# Nanobody mutations against a bacterial four-helix bundle protein

The site on this bacterial four-helix bundle protein poses a problem of mixed chemistry. Leucines and phenylalanines lie among long, charged arginine, lysine and glutamate side chains, so a binder has to cover nonpolar surface while leaving each nearby charge a partner or access to water.

Target sequence: MAGGKEAVTSLAGRTFEFALRTMKLYAFLEKRSGAERVIGKQLLRSGTSIGANVEEAQGGQSRADFVAKYGIALKEARETCYWLRLLGESGLVGRSRLETLLQEASEIAKILAASILTAKGRTVAGKAQRRKGNT

Starting nanobody: EVQLVESGGGVVQPGGSLRLSCAASGFSLGIYTTYWYRQAAGIERELIAKISLSGETEYVDSVKGRFTISRDNSENTMYLQMNSLRAEDTGLYYCAKAEEPWEEPSRRIWGQGTLVTVSS

In silico complex, binder last:
Amino acid sequence: MAGGKEAVTSLAGRTFEFALRTMKLYAFLEKRSGAERVIGKQLLRSGTSIGANVEEAQGGQSRADFVAKYGIALKEARETCYWLRLLGESGLVGRSRLETLLQEASEIAKILAASILTAKGRTVAGKAQRRKGNT
Amino acid sequence: EVQLVESGGGVVQPGGSLRLSCAASGFSLGIYTTYWYRQAAGIERELIAKISLSGETEYVDSVKGRFTISRDNSENTMYLQMNSLRAEDTGLYYCAKAEEPWEEPSRRIWGQGTLVTVSS
């Protein structure tokens, strides 16, 4: 309600906002030379792919498709965490300048992991209930 | 050269309204997450509203339904419309931007503040 769609509470909105933040960091990195620019391209790809896969999962045909798409998003989120840590630990970008972006990437990865487990648990519970009712 | 200048503060009775402005110079307001904070005497600054990069707005519970944050990128100005003002809304109001376009609240650039006094 406050601020339009439920972006603050929805994963799709949250990952879209993260992609926008990733694009801002990329704009800074692409103006550099050497490793910063190369890492920036990797970060742009992985950081924006999280939300793309979350969006694709929203239109998924089955629970298995949802789990597959969230699995891809989770891989991308973990890769994004790696690039952000690499930038900070290498000193190419001060750790304090990446603090909140890295924290958000980590939280998104945790949410995705938890969502996958929940989807798999509901599938197992559904089969157990169906088996009891159908057998 | 990068500046945020708040205006529109004043003395108002409870239940009244004020509209605060935050004029930005030296940067484009629309490429940053931007914020309104307030500070009552002897207390740390409190985040009260923000506009995210997507344009979505967020508020603390104490001002929801009474305050509206907005931004006019053509005027490079952010606003805070404050309705149904209460005595506890008294304080200095600051606009702020994130220091980096990709970061959230760990580092901010601040304006000088505008005073709002709600007194009966």

All structures and binding effects here are computed predictions, with nothing measured. Numbering is sequential along each chain and follows no antibody scheme.

At the start, the binder's CDR2 loop lies against target Glu17, Leu20, Arg21 and Lys24, while CDR3 reaches from that helix to the one carrying Arg97 and Thr100. Each step makes one mutation in the parent sequence, meaning the best design so far.

## E104D

E104D, in CDR3, scores above the starting design and becomes the parent sequence. Binder Glu104 makes a backbone hydrogen bond to target Thr100 but puts its negative charge near target Glu17. Aspartate, one methylene shorter, keeps the bond and avoids that close approach, which probably eases repulsion. Binder Trp102 also gains contact with target Val93, and binder Ser106 and Arg107 with target Arg97.

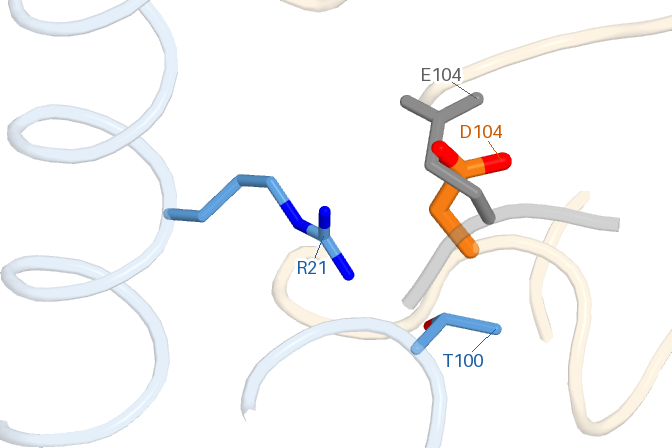
E104D, with the old side chain in gray, the new one in orange, and target Arg21 and Thr100 in blue. These views use one predicted model apiece and draw its polar contacts as dashes; the description keeps to bonds found in a majority of the models.

## E100N

E100N is predicted to be very harmful. Binder Glu100, which forms a salt bridge with target Arg97 in the starting design, rests against target Phe28 in the parent sequence. With asparagine, the binder cannot be placed reliably. The negative charge may matter beside this basic part of the target.

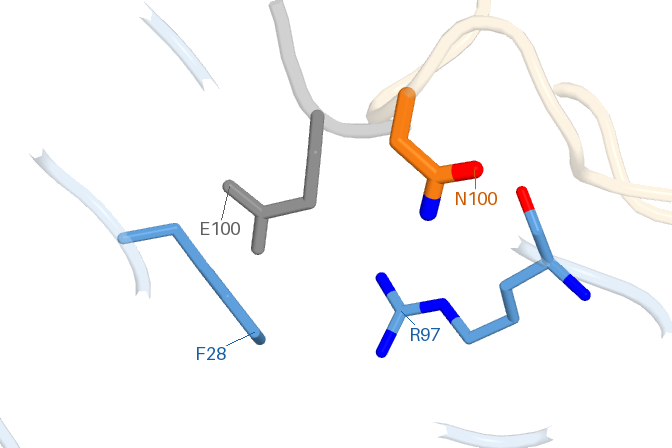
E100N overlaid on the parent pose, with target Phe28 and Arg97.

## L53Q

L53Q, in CDR2, scores far below the parent sequence. Leucine lies against target Leu20 and Arg21 while its backbone hydrogen-bonds to target Glu17. The glutamine variant has no dependable binding geometry, suggesting that a polar amide is a poor substitute for leucine's nonpolar fit.

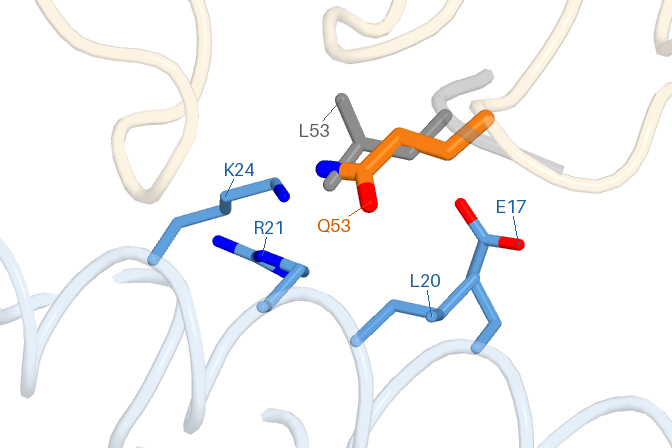
L53Q beside target Glu17, Leu20, Arg21 and Lys24.

## W102S

W102S also scores far below the parent sequence. This CDR3 tryptophan spans both helices, touching target Lys24, Leu25, Phe28, Val93, Arg97 and Leu98, with a backbone hydrogen bond to target Arg21. Serine is too small to cover that surface, which likely explains why no convincing complex emerges.

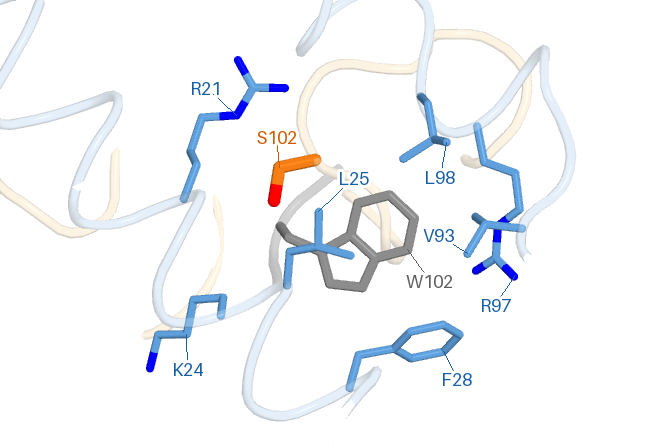
W102S on the parent pose, among target Arg21, Lys24, Leu25, Phe28, Val93, Arg97 and Leu98.

## D104P

The prediction for D104P is that it is harmful. Proline trades aspartate's backbone hydrogen bond to target Thr100 for packing against target Arg97 and Thr100. The binder moves, bringing its Leu53 against target Glu17 and taking its Ser106 and Arg107 off target Arg97. Proline's constrained backbone and lack of an amide hydrogen could both contribute.

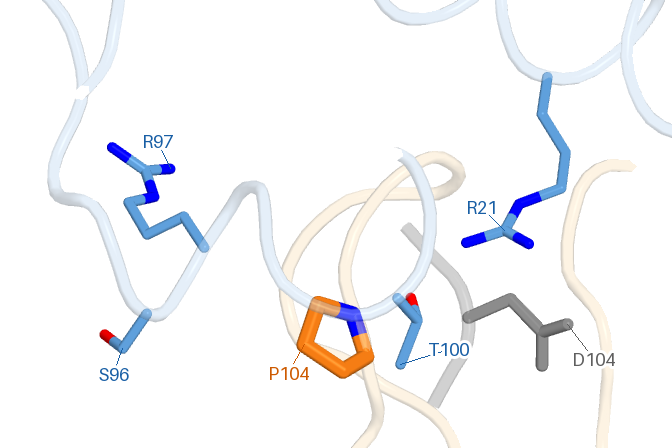
D104P with target Arg21, Ser96, Arg97 and Thr100.

## P105N

P105N is predicted to be helpful and joins E104D in the parent sequence. Binder Pro105 only grazes target Thr100, whereas asparagine hydrogen-bonds to the backbone of target Arg97. Binder Ser106 loses its contact with that arginine. The gain may come from the new bond, from a less constrained CDR3, or from both.

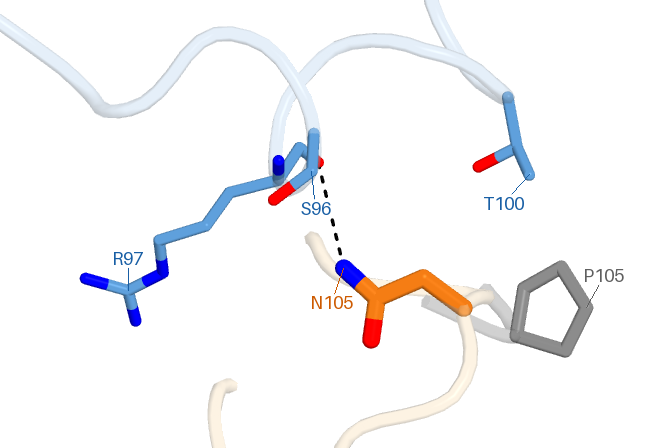
P105N near target Ser96, Arg97 and Thr100.

## S52R

S52R scores about level with the parent sequence and is not kept. In CDR2, serine's hydrogen bond to target Glu17 gives way to arginine packing against the same residue, with no salt bridge despite the opposite charges. The pose changes, and binder Asn105 loses its bond to target Arg97. The new packing may offset these losses.

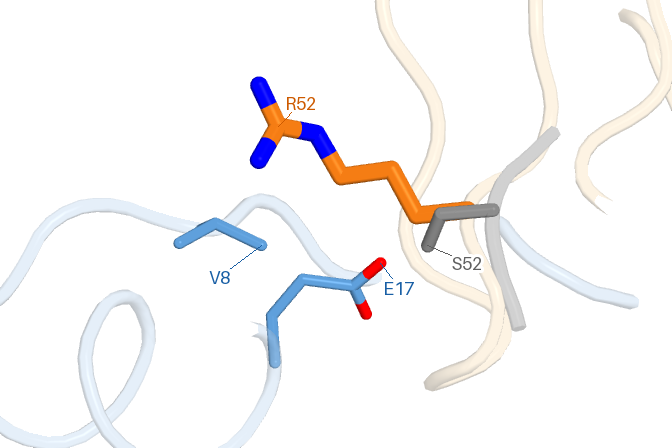
S52R with target Val8 and Glu17.

## E100R

E100R scores far below the parent sequence. Glutamate's contact with target Phe28 has no counterpart to inspect, because the variant's placement is uncertain. Arginine would bring a positive charge toward target Arg97. Taken with the asparagine result, this suggests a preference for an acid at this CDR3 position.

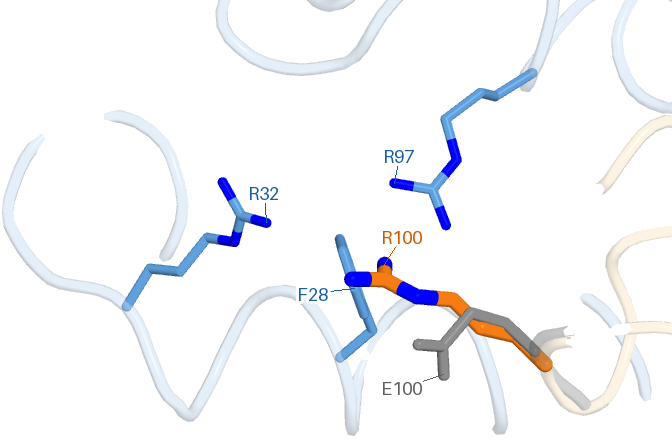
E100R superimposed on the parent pose, with target Phe28, Arg32 and Arg97.

## P101E

P101E is predicted to do substantial harm. Binder Pro101 sits against target Lys24, and although glutamate could in principle pair with lysine, the variant yields no trustworthy pose. Proline may be shaping CDR3 so that the neighboring Trp102 fits.

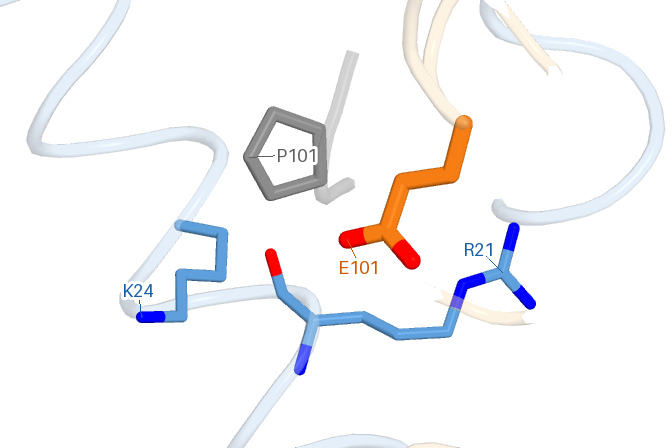
P101E placed on the parent pose, beside target Arg21 and Lys24.

## E56I

E56I scores above the parent sequence and is carried forward with E104D+P105N. Binder Glu56, in CDR2, has no consistent partner on the target. In an adjusted pose, isoleucine packs against target Thr9 and Glu17. The benefit plausibly comes from adding contact surface while removing a negative charge from a loop that faces a target acid.

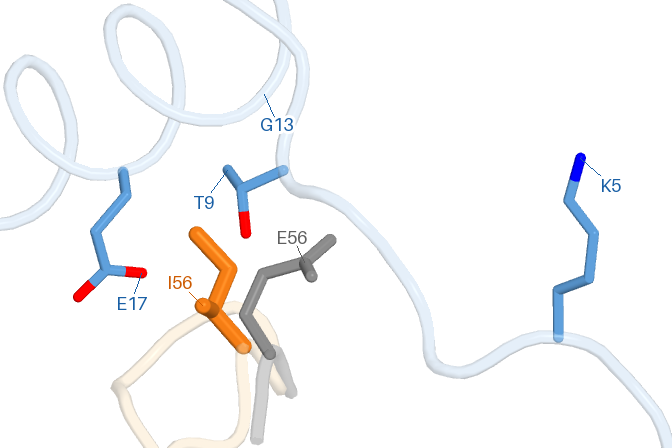
E56I among target Lys5, Thr9, Gly13 and Glu17.

## W102M

With W102M, the design scores far below the parent sequence. Tryptophan covers the patch around target Leu25, Phe28 and Leu98, while the methionine variant has no well-defined docking position. Methionine is nonpolar but slender and flexible, so hydrophobicity alone appears insufficient.

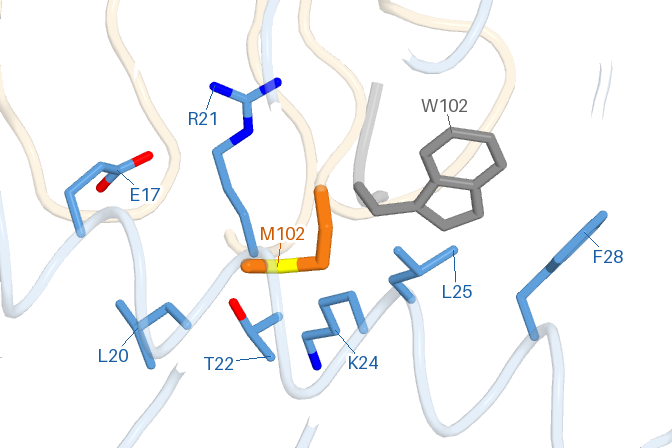
W102M on the parent pose, with target residues including Arg21, Lys24, Leu25 and Phe28.

## S106G

S106G is predicted to be harmless but brings no clear gain, so serine stays. Neither residue makes a lasting target contact from this CDR3 position. Binder Asn105 gains a hydrogen bond and packing with target Thr100 as binder Asp104 loses its bond there. Binder Arg107 leaves target Arg97, giving up both packing and a like-charge encounter. These changes seem to cancel.

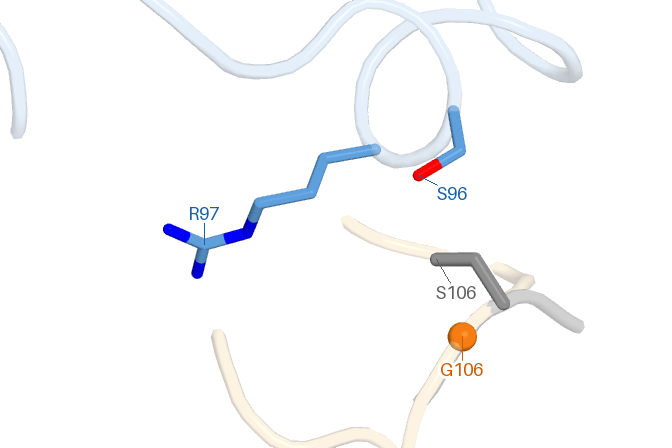
S106G near target Ser96 and Arg97.

## W102Y

W102Y is predicted to be strongly harmful. Tryptophan reaches from target Lys24 across to Val93 and Leu98, but no reliable arrangement is found with tyrosine. A single ring with a polar hydroxyl presumably cannot fill the space occupied by the fused indole rings.

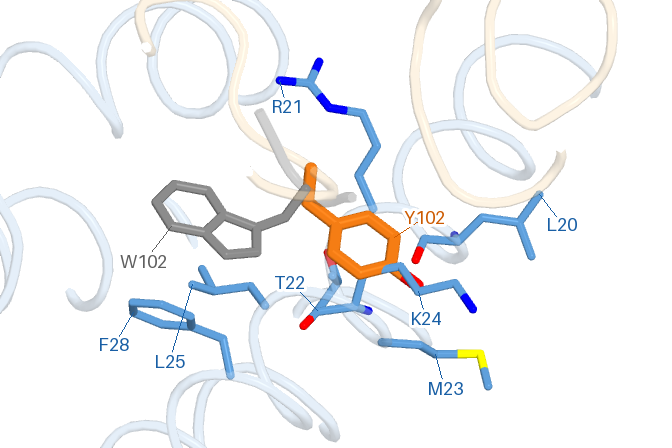
W102Y overlaid on the parent pose, with target residues including Arg21, Lys24, Leu25 and Phe28.

## L53W

L53W scores far below the parent sequence. Leucine's contacts with target Glu17 and Leu20 disappear as the binder shifts and tryptophan settles against target Arg21, Thr100 and Leu101. Binder Ser52 loses its packing on target Glu17, and binder Ser54 loses its backbone bond to it. The extra bulk appears to pull CDR2 off that acid.

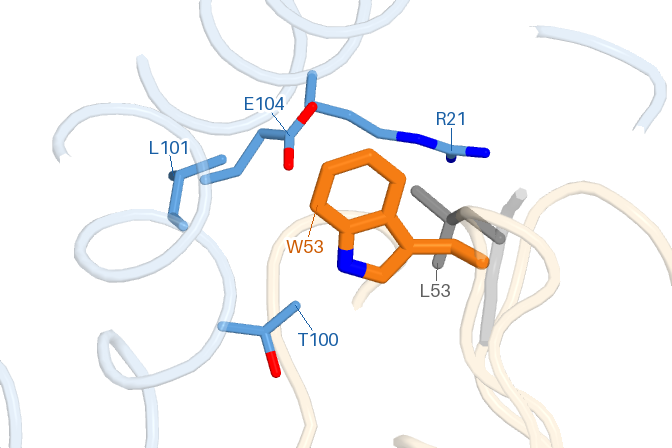
L53W, with the parent binder laid onto the new pose, beside target Arg21, Thr100, Leu101 and Glu104.

## D104Y

D104Y is predicted to be very harmful. Tyrosine hydrogen-bonds to target Glu17 and lies against target Arg21 and Thr100, but aspartate's backbone bond to Thr100 is gone. In the altered pose, binder Trp102 loses target Val93 and binder Arg107 loses target Arg97. As with proline, the new contacts seem not to repay the disturbance to CDR3.

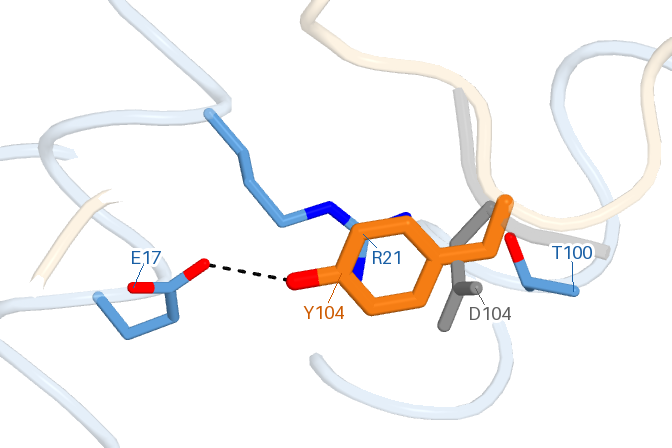
D104Y with target Glu17, Arg21 and Thr100.

## S106A

S106A scores much the same as the parent sequence and is not adopted. Alanine, like serine, has no stable target contact. Binder Arg107 again stops packing against target Arg97 without evident cost, suggesting that this contact contributes little.

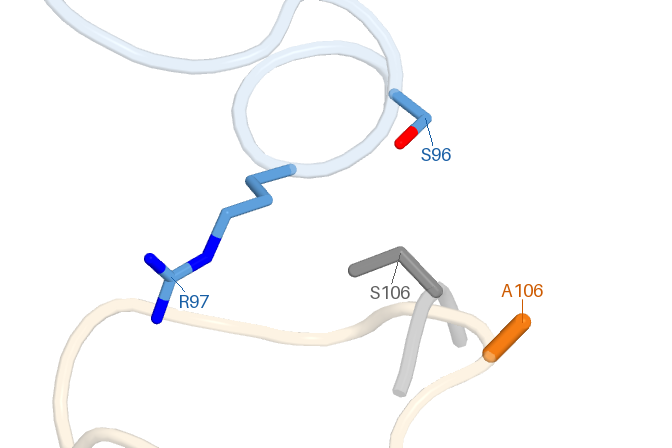
S106A beside target Ser96 and Arg97.

## W102F

W102F scores far below the parent sequence. In place of tryptophan's broad contact around target Leu25, Phe28 and Leu98, phenylalanine leaves the complex unresolved. Since it lacks a hydroxyl, that group alone cannot explain the tyrosine result. The indole's size and shape are the likelier requirement.

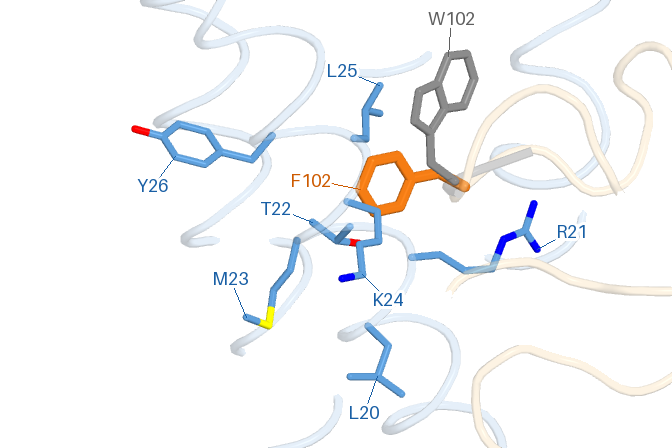
W102F on the parent pose, with target residues including Leu20, Arg21, Lys24 and Leu25.

## E56I+E104D+P105N

The best design in the series combines these mutations. It scores far above the start, and its interface is predicted with confidence.

Final nanobody: EVQLVESGGGVVQPGGSLRLSCAASGFSLGIYTTYWYRQAAGIERELIAKISLSGITEYVDSVKGRFTISRDNSENTMYLQMNSLRAEDTGLYYCAKAEEPWEDNSRRIWGQGTLVTVSS

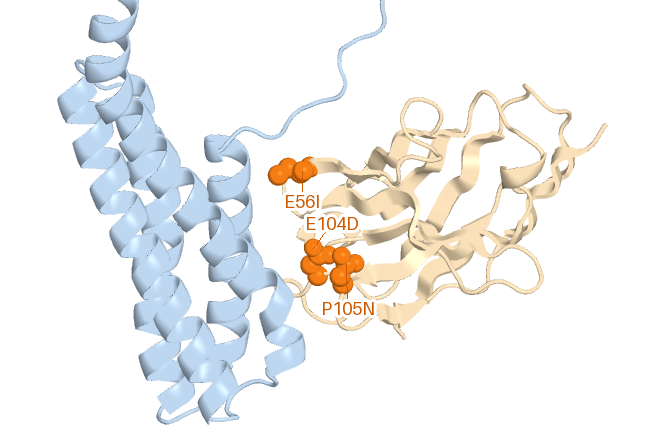
The final complex, with the target in pale blue, the binder in pale orange and the side chains that differ from the start as orange spheres.

## What this target wants from a binder

In CDR3, the predictions favor Trp102 bridging the two target helices, preceded by an acidic Glu100 and a rigid Pro101. At binder position 104 they favor a short aspartate that keeps the backbone bond to target Thr100 and stays clear of target Glu17. Asparagine is preferred to proline at binder position 105, although its hydrogen bond is absent from the final interface, so contacts do not fully explain that preference. Binder position 106 accepts serine, glycine or alanine.

In CDR2, the predictions favor a medium-sized, nonpolar Leu53 against target Leu20 and Arg21. Binder Ser52 and Ser54 supply hydrogen bonds to target Glu17, though arginine is tolerated at 52, and a nonpolar Ile56 adds packing on target Thr9 and Glu17.

The binder changes predicted to cost most are replacing Trp102, even with another aromatic, neutralizing or reversing the charge of Glu100, putting an acid in place of Pro101, and making position 53 polar or bulky. At position 104, the predictions argue against proline and more strongly against tyrosine, despite the new contacts each makes.